The target is an NlpC/P60 domain-containing protein from the Microgenomates group. Its site combines a helix near the N-terminus, a second helix, and neighbouring strands and loops, and presents hydrophobic side chains alongside several acidic ones.

Target sequence: MSREVLEEITSLFSGVKYDFNSGPLIERAEHIFEVGLNCQLLAHIALEELGYGLPKDMRSKELYEDTDFTFPIDPEVDGWRPGDILFTYQRPDNFDPKFLHMSVCIAVEAGAPHFLHALKFKDSERDAVTVWQLEDFERSNVHEHIISAKRVR

The starting design is an 88-residue minibinder: ESTIRLNFGSEERREIYEEQKARLNALLAAEGVPPVSDDDFAVYFIIFVASRAAAGYPSFDEDPAWARRELERFIDAVAKVLVRHARQ

Every structure here is predicted, and effects on binding are computed from those models, not measured.

At the outset, the binder's helix 2 lies across target residues including Met1, Ile9, Phe13 and Val129, while helix 3 follows the target's N-terminal helix. The binder's opening loop and helix 1 both reach target Glu49. All mutations are in the binder, and each step modifies the best design so far, the current lead.

## Step 1: Ser51→Lys + Arg52→Ser

Ser51→Lys + Arg52→Ser outperforms the starting design in silico and becomes the current lead. Both positions are in helix 2, where Ser51 rests against target Phe13 and Val129. Lysine keeps those contacts, hydrogen-bonds to the backbone of target Thr10 and Val129, and forms a salt bridge with target Asp127. Ser52 gives up the arginine's contact with target Phe13, and helix 2 loses some other packing. The lysine's long reach to polar partners probably outweighs these losses, although the two mutations are not tested separately.

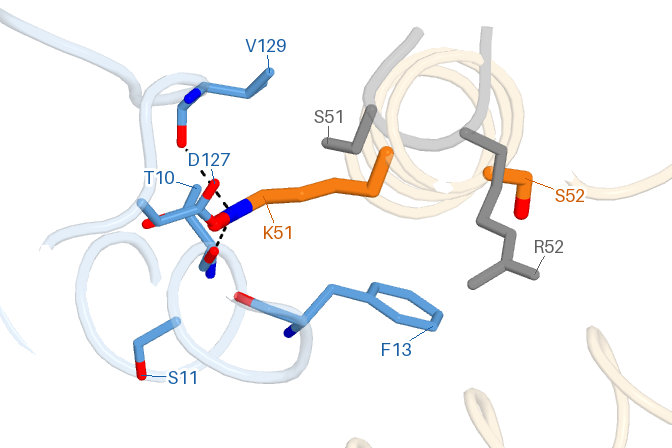
Ser51→Lys + Arg52→Ser, with old side chains in gray, new ones in orange, and target residues, including Thr10, Phe13, Asp127 and Val129, in blue. In every panel, a dashed line is a polar contact in that particular model; only those that persist from model to model count as bonds in the text.

## Step 2: Lys51→Gln + Ala65→Asp

With Lys51→Gln + Ala65→Asp, predicted affinity holds about level, and the current lead stays. Glutamine preserves the hydrogen bonds to the backbone of target Thr10 and Val129 but, being neutral, loses the salt bridge to target Asp127. Position 65, in helix 3, has no stable target contact in either form. This suggests that reaching the target backbone with a hydrogen-bond donor matters more at position 51 than carrying a charge.

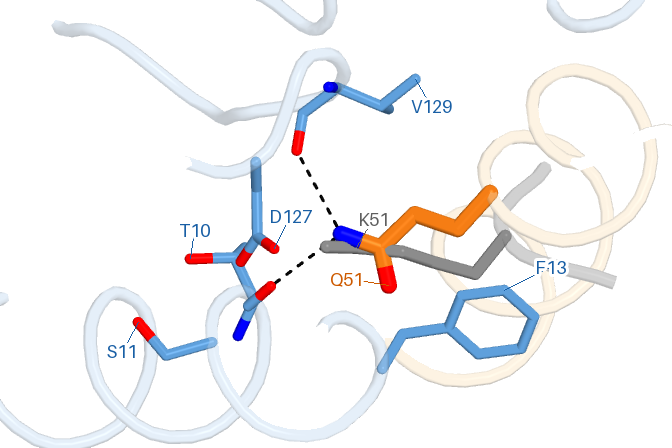
Lys51→Gln beside target Thr10, Phe13, Asp127 and Val129.

## Step 3: Ala55→Ile + His85→Asn

Ala55→Ile + His85→Asn is a predicted loss and is discarded. In helix 2, Ala55 only grazes target Val16, whereas isoleucine meets target Phe13, Lys17 and Tyr18. In helix 3, His85 lies against target Glu4, Val5 and Glu8 and hydrogen-bonds to the last; the smaller asparagine retains only the valine contact. Losing the histidine's hold may cost more than the isoleucine adds, though the bulkier residue at 55 could itself be unfavorable.

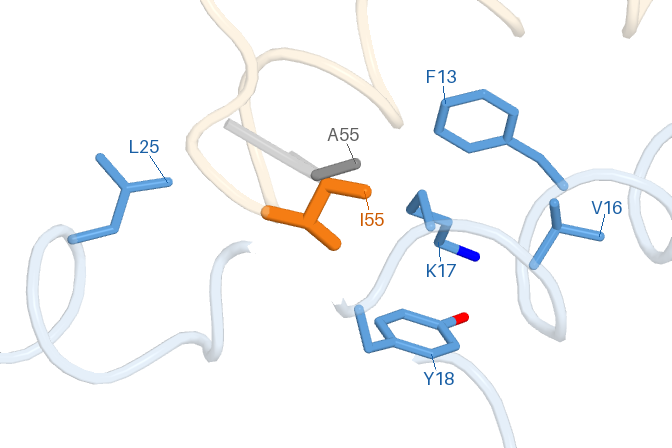
Ala55→Ile with target Phe13, Val16, Lys17 and Tyr18.

## Step 4: Gly9→Lys + Ile46→Leu

Predicted affinity rises with Gly9→Lys + Ile46→Leu, and both are carried forward. Gly9, in the opening loop, has no lasting contact, but lysine reaches target Glu48 and forms a salt bridge. In helix 2, Leu46 keeps the isoleucine's contact with target Ile106 while trading target Leu50 for Glu49. Binder Ile4 also settles against target Ala107. The new charge pair, the differently branched hydrophobic side chain, or both could be responsible.

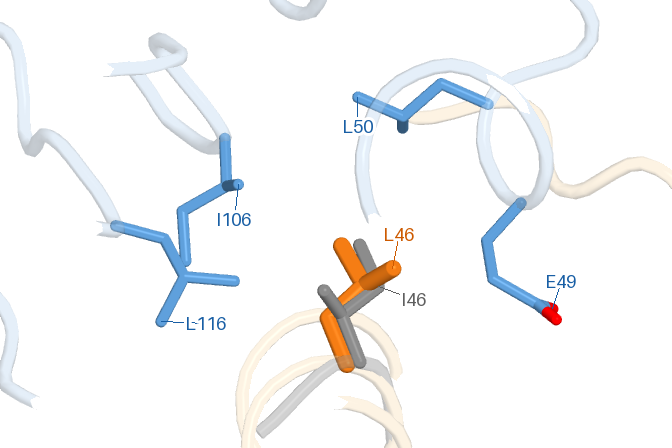
Ile46→Leu among target Glu49, Leu50, Ile106 and Leu116.

## Step 5: Arg13→Glu + Ile47→His

Arg13→Glu + Ile47→His is expected to hurt badly, so neither is kept. In helix 1, Arg13 forms a salt bridge with target Glu49; glutamate puts a like charge there instead. In helix 2, Ile47 fits against target Thr10 and Val131. Histidine touches both and adds target Leu6, but brings a polar ring into largely nonpolar surroundings. Binder residues 4, 50 and 51 also lose some packing. Charge repulsion and the cost of burying polar atoms are both plausible causes.

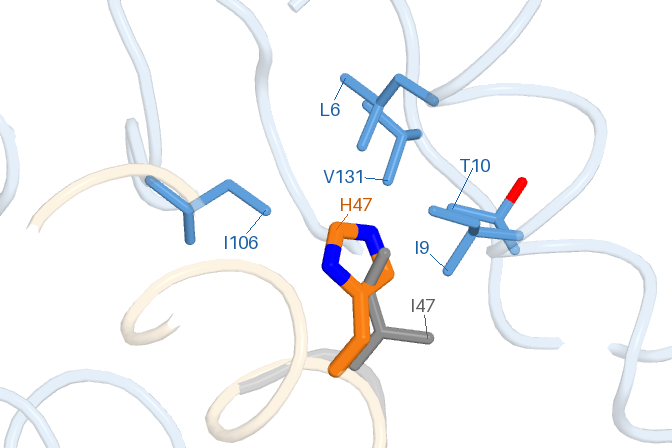
Ile47→His with target Leu6, Thr10 and Val131.

## Step 6: Glu62→Asp + Phe74→Pro

A large predicted loss follows Glu62→Asp + Phe74→Pro, and the current lead stands. Loop position 62 makes no consistent target contact with either acid. Phe74, in helix 3, covers target Ile9 and Leu12, while proline meets only target Phe13, and contacts rearrange along helix 2. Proline is the likelier culprit: it removes a broad hydrophobic surface and lacks the backbone NH that a helix uses for hydrogen bonding.

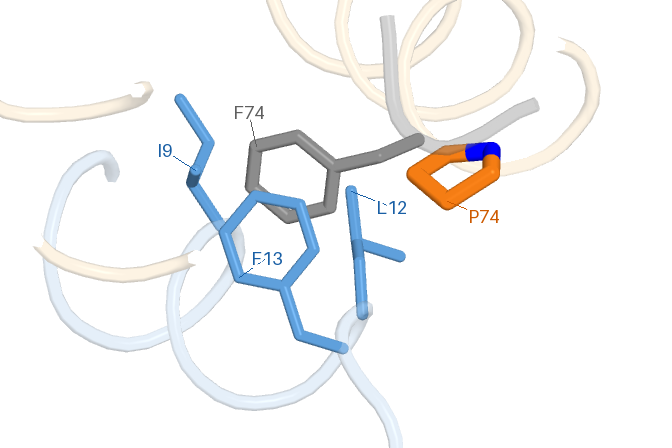
Phe74→Pro next to target Ile9, Leu12 and Phe13.

## Step 7: Arg5→His + Arg13→Met

Arg5→His + Arg13→Met roughly matches the current lead in silico and is not adopted. Loop residue 5 just brushes target Glu49 and Leu50 before and after. Met13 loses the salt bridge to target Glu49 and finds no stable replacement. That bridge therefore seems dispensable, which suggests that the loss in step 5 comes from the added negative charge, from His47, or from both.

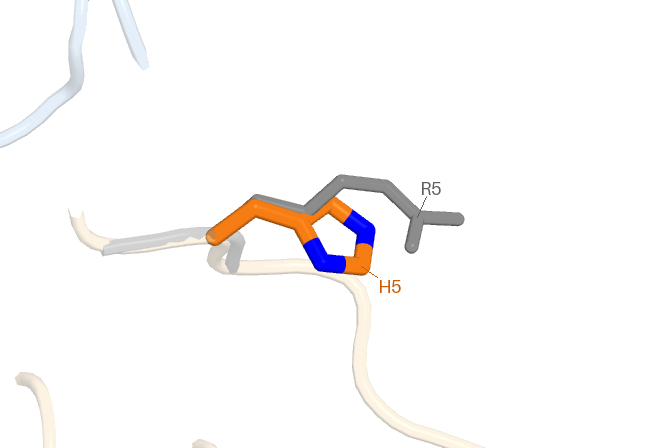
Arg5→His, with no target residue near enough to be shown.

## Step 8: Glu1→Ser + Trp66→Ala

Glu1→Ser + Trp66→Ala gives a predicted gain, and both mutations join the current lead. Neither the binder's first residue nor position 66 in helix 3 steadily touches the target, before or after. The changes appear elsewhere: binder Ala50 picks up target Leu42 and Val129, and binder Lys51 moves a backbone hydrogen bond from target Val129 to Leu12. Binder Lys51 and Tyr57 both leave target Phe13. The helices may settle a little differently, but the contacts do not clearly explain the gain.

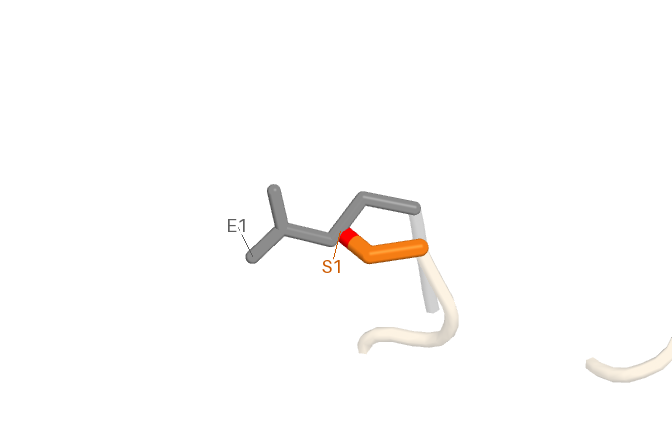
Glu1→Ser, with no target residue close enough to draw.

## Step 9: Arg5→Asn + Phe45→Tyr

Arg5→Asn + Phe45→Tyr is expected to make little difference, and the pair is set aside. Asn5, like arginine, only skims target Glu49 and Leu50. In helix 2, residue 45 has the same marginal contact with target Glu49 with or without the hydroxyl. Both seem too peripheral for these substitutions to matter.

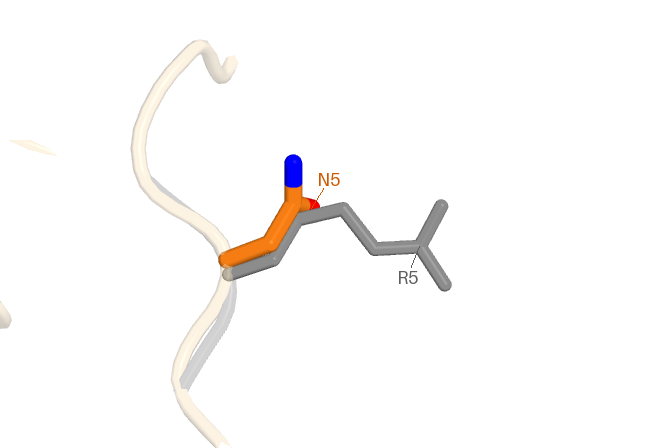
Arg5→Asn, with no target residue within drawing range.

## Step 10: Leu46→Ala + Lys51→Asn

Predicted affinity falls steeply with Leu46→Ala + Lys51→Asn, which is dropped. In the current lead, Leu46 rests on target Glu49 and Ile106, while Lys51 bonds to the backbone of target Thr10 and Leu12 and pairs with target Asp127. The variant cannot be placed reliably on the target, so its contacts are unknown. Shortening both side chains plausibly removes two supports of helix 2 at once. Asparagine is one methylene shorter than the tolerated glutamine and may not reach the target backbone.

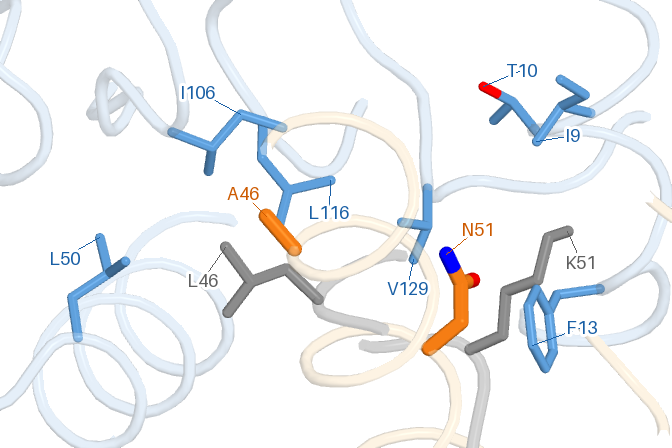
Leu46→Ala + Lys51→Asn with target Thr10, Phe13, Leu50, Ile106 and Val129.

## Step 11: Tyr44→Trp + Lys51→Ile

Tyr44→Trp + Lys51→Ile underperforms the current lead by a wide margin in silico and is not retained. In helix 2, tryptophan contacts target Met1 and Ile9 just as tyrosine does. Ile51 sits against target Phe13 and Val129, but its hydrocarbon side chain can make neither the hydrogen bonds nor the salt bridge. Binder Ile47 and Ala50 also lose packing. The missing polar interactions are the simplest explanation, although a penalty from the larger ring at 44 cannot be excluded.

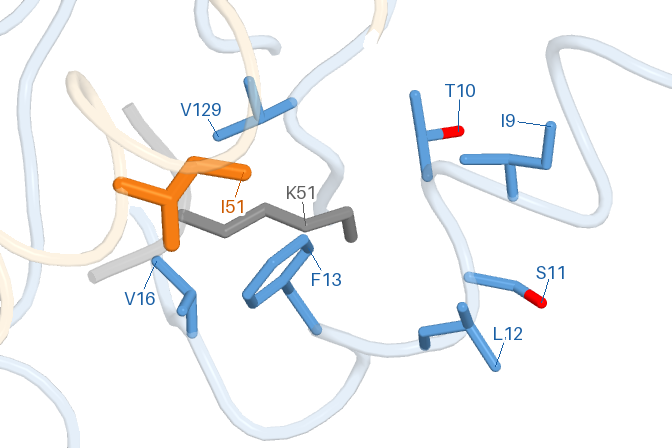
Lys51→Ile beside target Thr10, Leu12, Phe13 and Val129.

## Step 12: Ala50→Leu + Ala54→Arg

Ala50→Leu + Ala54→Arg brings a large predicted loss, so both alanines stay in helix 2. Ala50 nestles against target Leu42, Leu116 and Val129; leucine leaves the valine and adds target Ile45 and Ala46. Arg54 exchanges the alanine's contact with target Tyr18 for target Leu42, Ala118 and Val129, placing a charge among nonpolar groups with no salt bridge. Touching more residues need not mean fitting better, and this face of the helix probably needs small side chains to sit close.

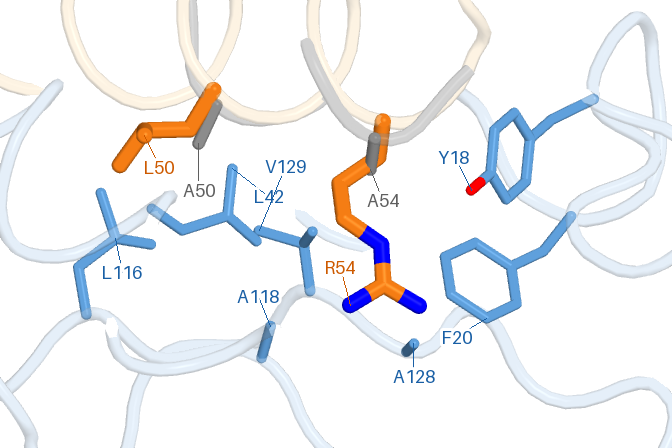
Ala50→Leu + Ala54→Arg among target Tyr18, Leu42, Leu116, Ala118 and Val129.

## Step 13: Thr3→Gln + Arg5→Pro

Predicted affinity is essentially unchanged by Thr3→Gln + Arg5→Pro, and the current lead remains. Thr3 has no persistent contact, and glutamine only lightly touches target Pro82. Residue 5 swaps its glancing contacts with target Glu49 and Leu50 for packing against that same target proline. Proline appears to be tolerated in this loop, where, unlike at position 74, there is no helix to disturb.

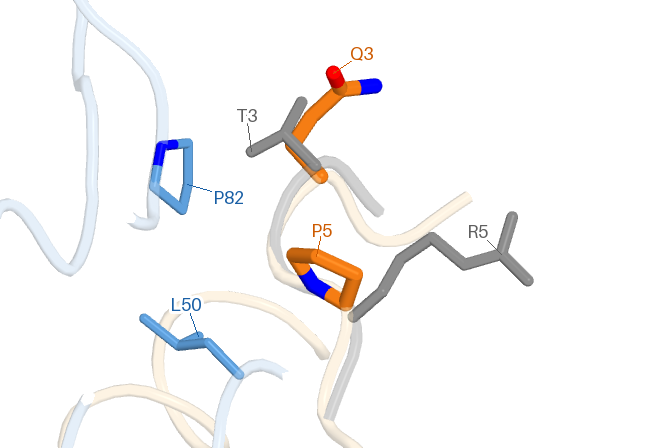
Thr3→Gln + Arg5→Pro near target Leu50 and Pro82.

## Step 14: Leu6→Tyr + Val43→Met

Leu6→Tyr + Val43→Met is expected to hurt and is left behind. In the opening loop, Leu6 hardly reaches target Glu49 and Leu50, whereas tyrosine leans on target Pro82. In helix 2, Met43 keeps the valine's contact with target Met1 and extends to target Ile106, Ala107 and His114. The binder shifts on the target, gaining packing around target Glu49 but losing the backbone hydrogen bond between that residue and binder Asn7. The added bulk may push the opening loop out of a more favorable position.

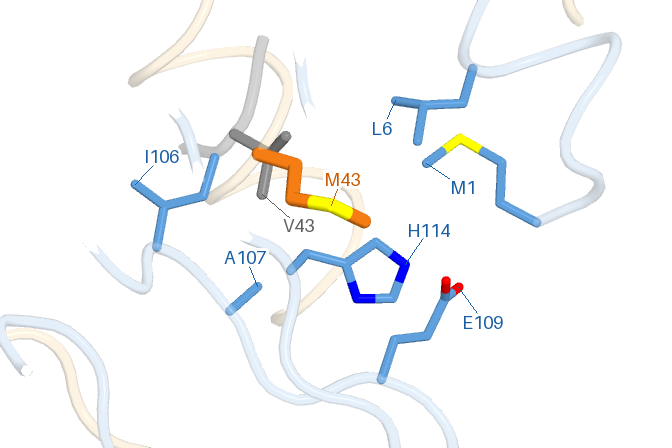
Val43→Met with target Met1, Ile106, Ala107 and His114.

## Step 15: Leu46→Ile + Lys51→Met

With Leu46→Ile + Lys51→Met, predicted affinity falls sharply, and neither is kept. Ile46 restores the starting residue, holding target Ile106 and returning from target Glu49 to Leu50. Met51 contacts target Phe13 and Val129 but loses the lysine's hydrogen bonds and salt bridge, and neighbouring packing reshuffles. Methionine is long and flexible like lysine, so reach without a donor appears insufficient. The reversal at 46 may also contribute.

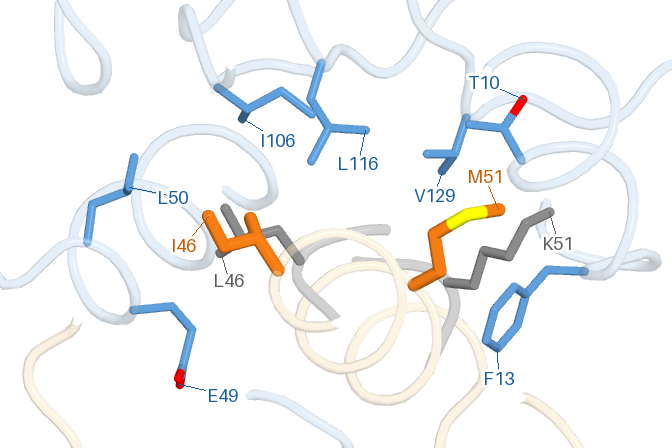
Leu46→Ile + Lys51→Met with target Thr10, Phe13, Glu49, Leu50, Ile106 and Val129.

## What the target wants from a binder

The best design is the lead from step 8, which far outperforms the start in silico. It carries Glu1→Ser + Gly9→Lys + Ile46→Leu + Ser51→Lys + Arg52→Ser + Trp66→Ala, and its interface is predicted with confidence.

Final sequence: SSTIRLNFKSEERREIYEEQKARLNALLAAEGVPPVSDDDFAVYFLIFVAKSAAAGYPSFDEDPAAARRELERFIDAVAKVLVRHARQ

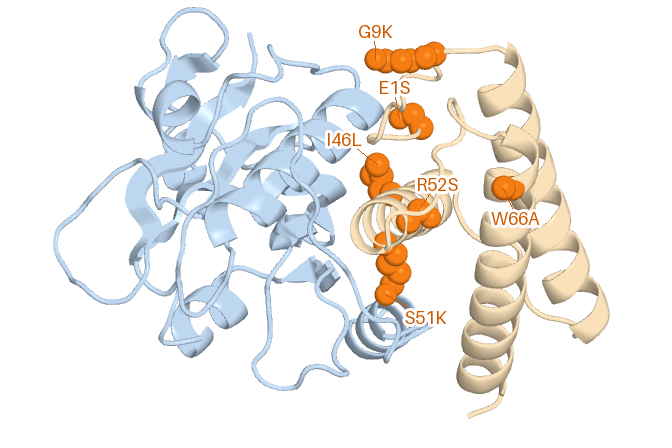
The whole final complex, with the target in pale blue, the binder in pale orange, and side chains that differ from the start as orange spheres.

The predictions favor a close-fitting, mostly hydrophobic helix 2, with Val43, Tyr44, Leu46 and Ile47 against the target and small residues at 50 and 54. At binder position 51 they favor a long hydrogen-bond donor, lysine or glutamine, that reaches the target backbone around Thr10. Helix 3 supplies Phe74, Ala77, Val78 and Val81 to cover target Ile9, Leu12 and Phe13, while binder Arg84 and His85 engage target Glu8. In the opening loop, the favored arrangement keeps Asn7 bonded backbone to backbone with target Glu49 and sets Lys9 against target Glu48. Binder position 5 accepts varied side chains, and the Arg13 salt bridge appears optional.

Because the mutations come in pairs, the role of any single one remains an inference. With that limit, the predictions argue against short or nonpolar side chains at binder position 51, a polar ring at 47, an acid at 13 facing target Glu49, proline at 74, trimming His85, and extra bulk at 50 and 54 or at 6 and 43.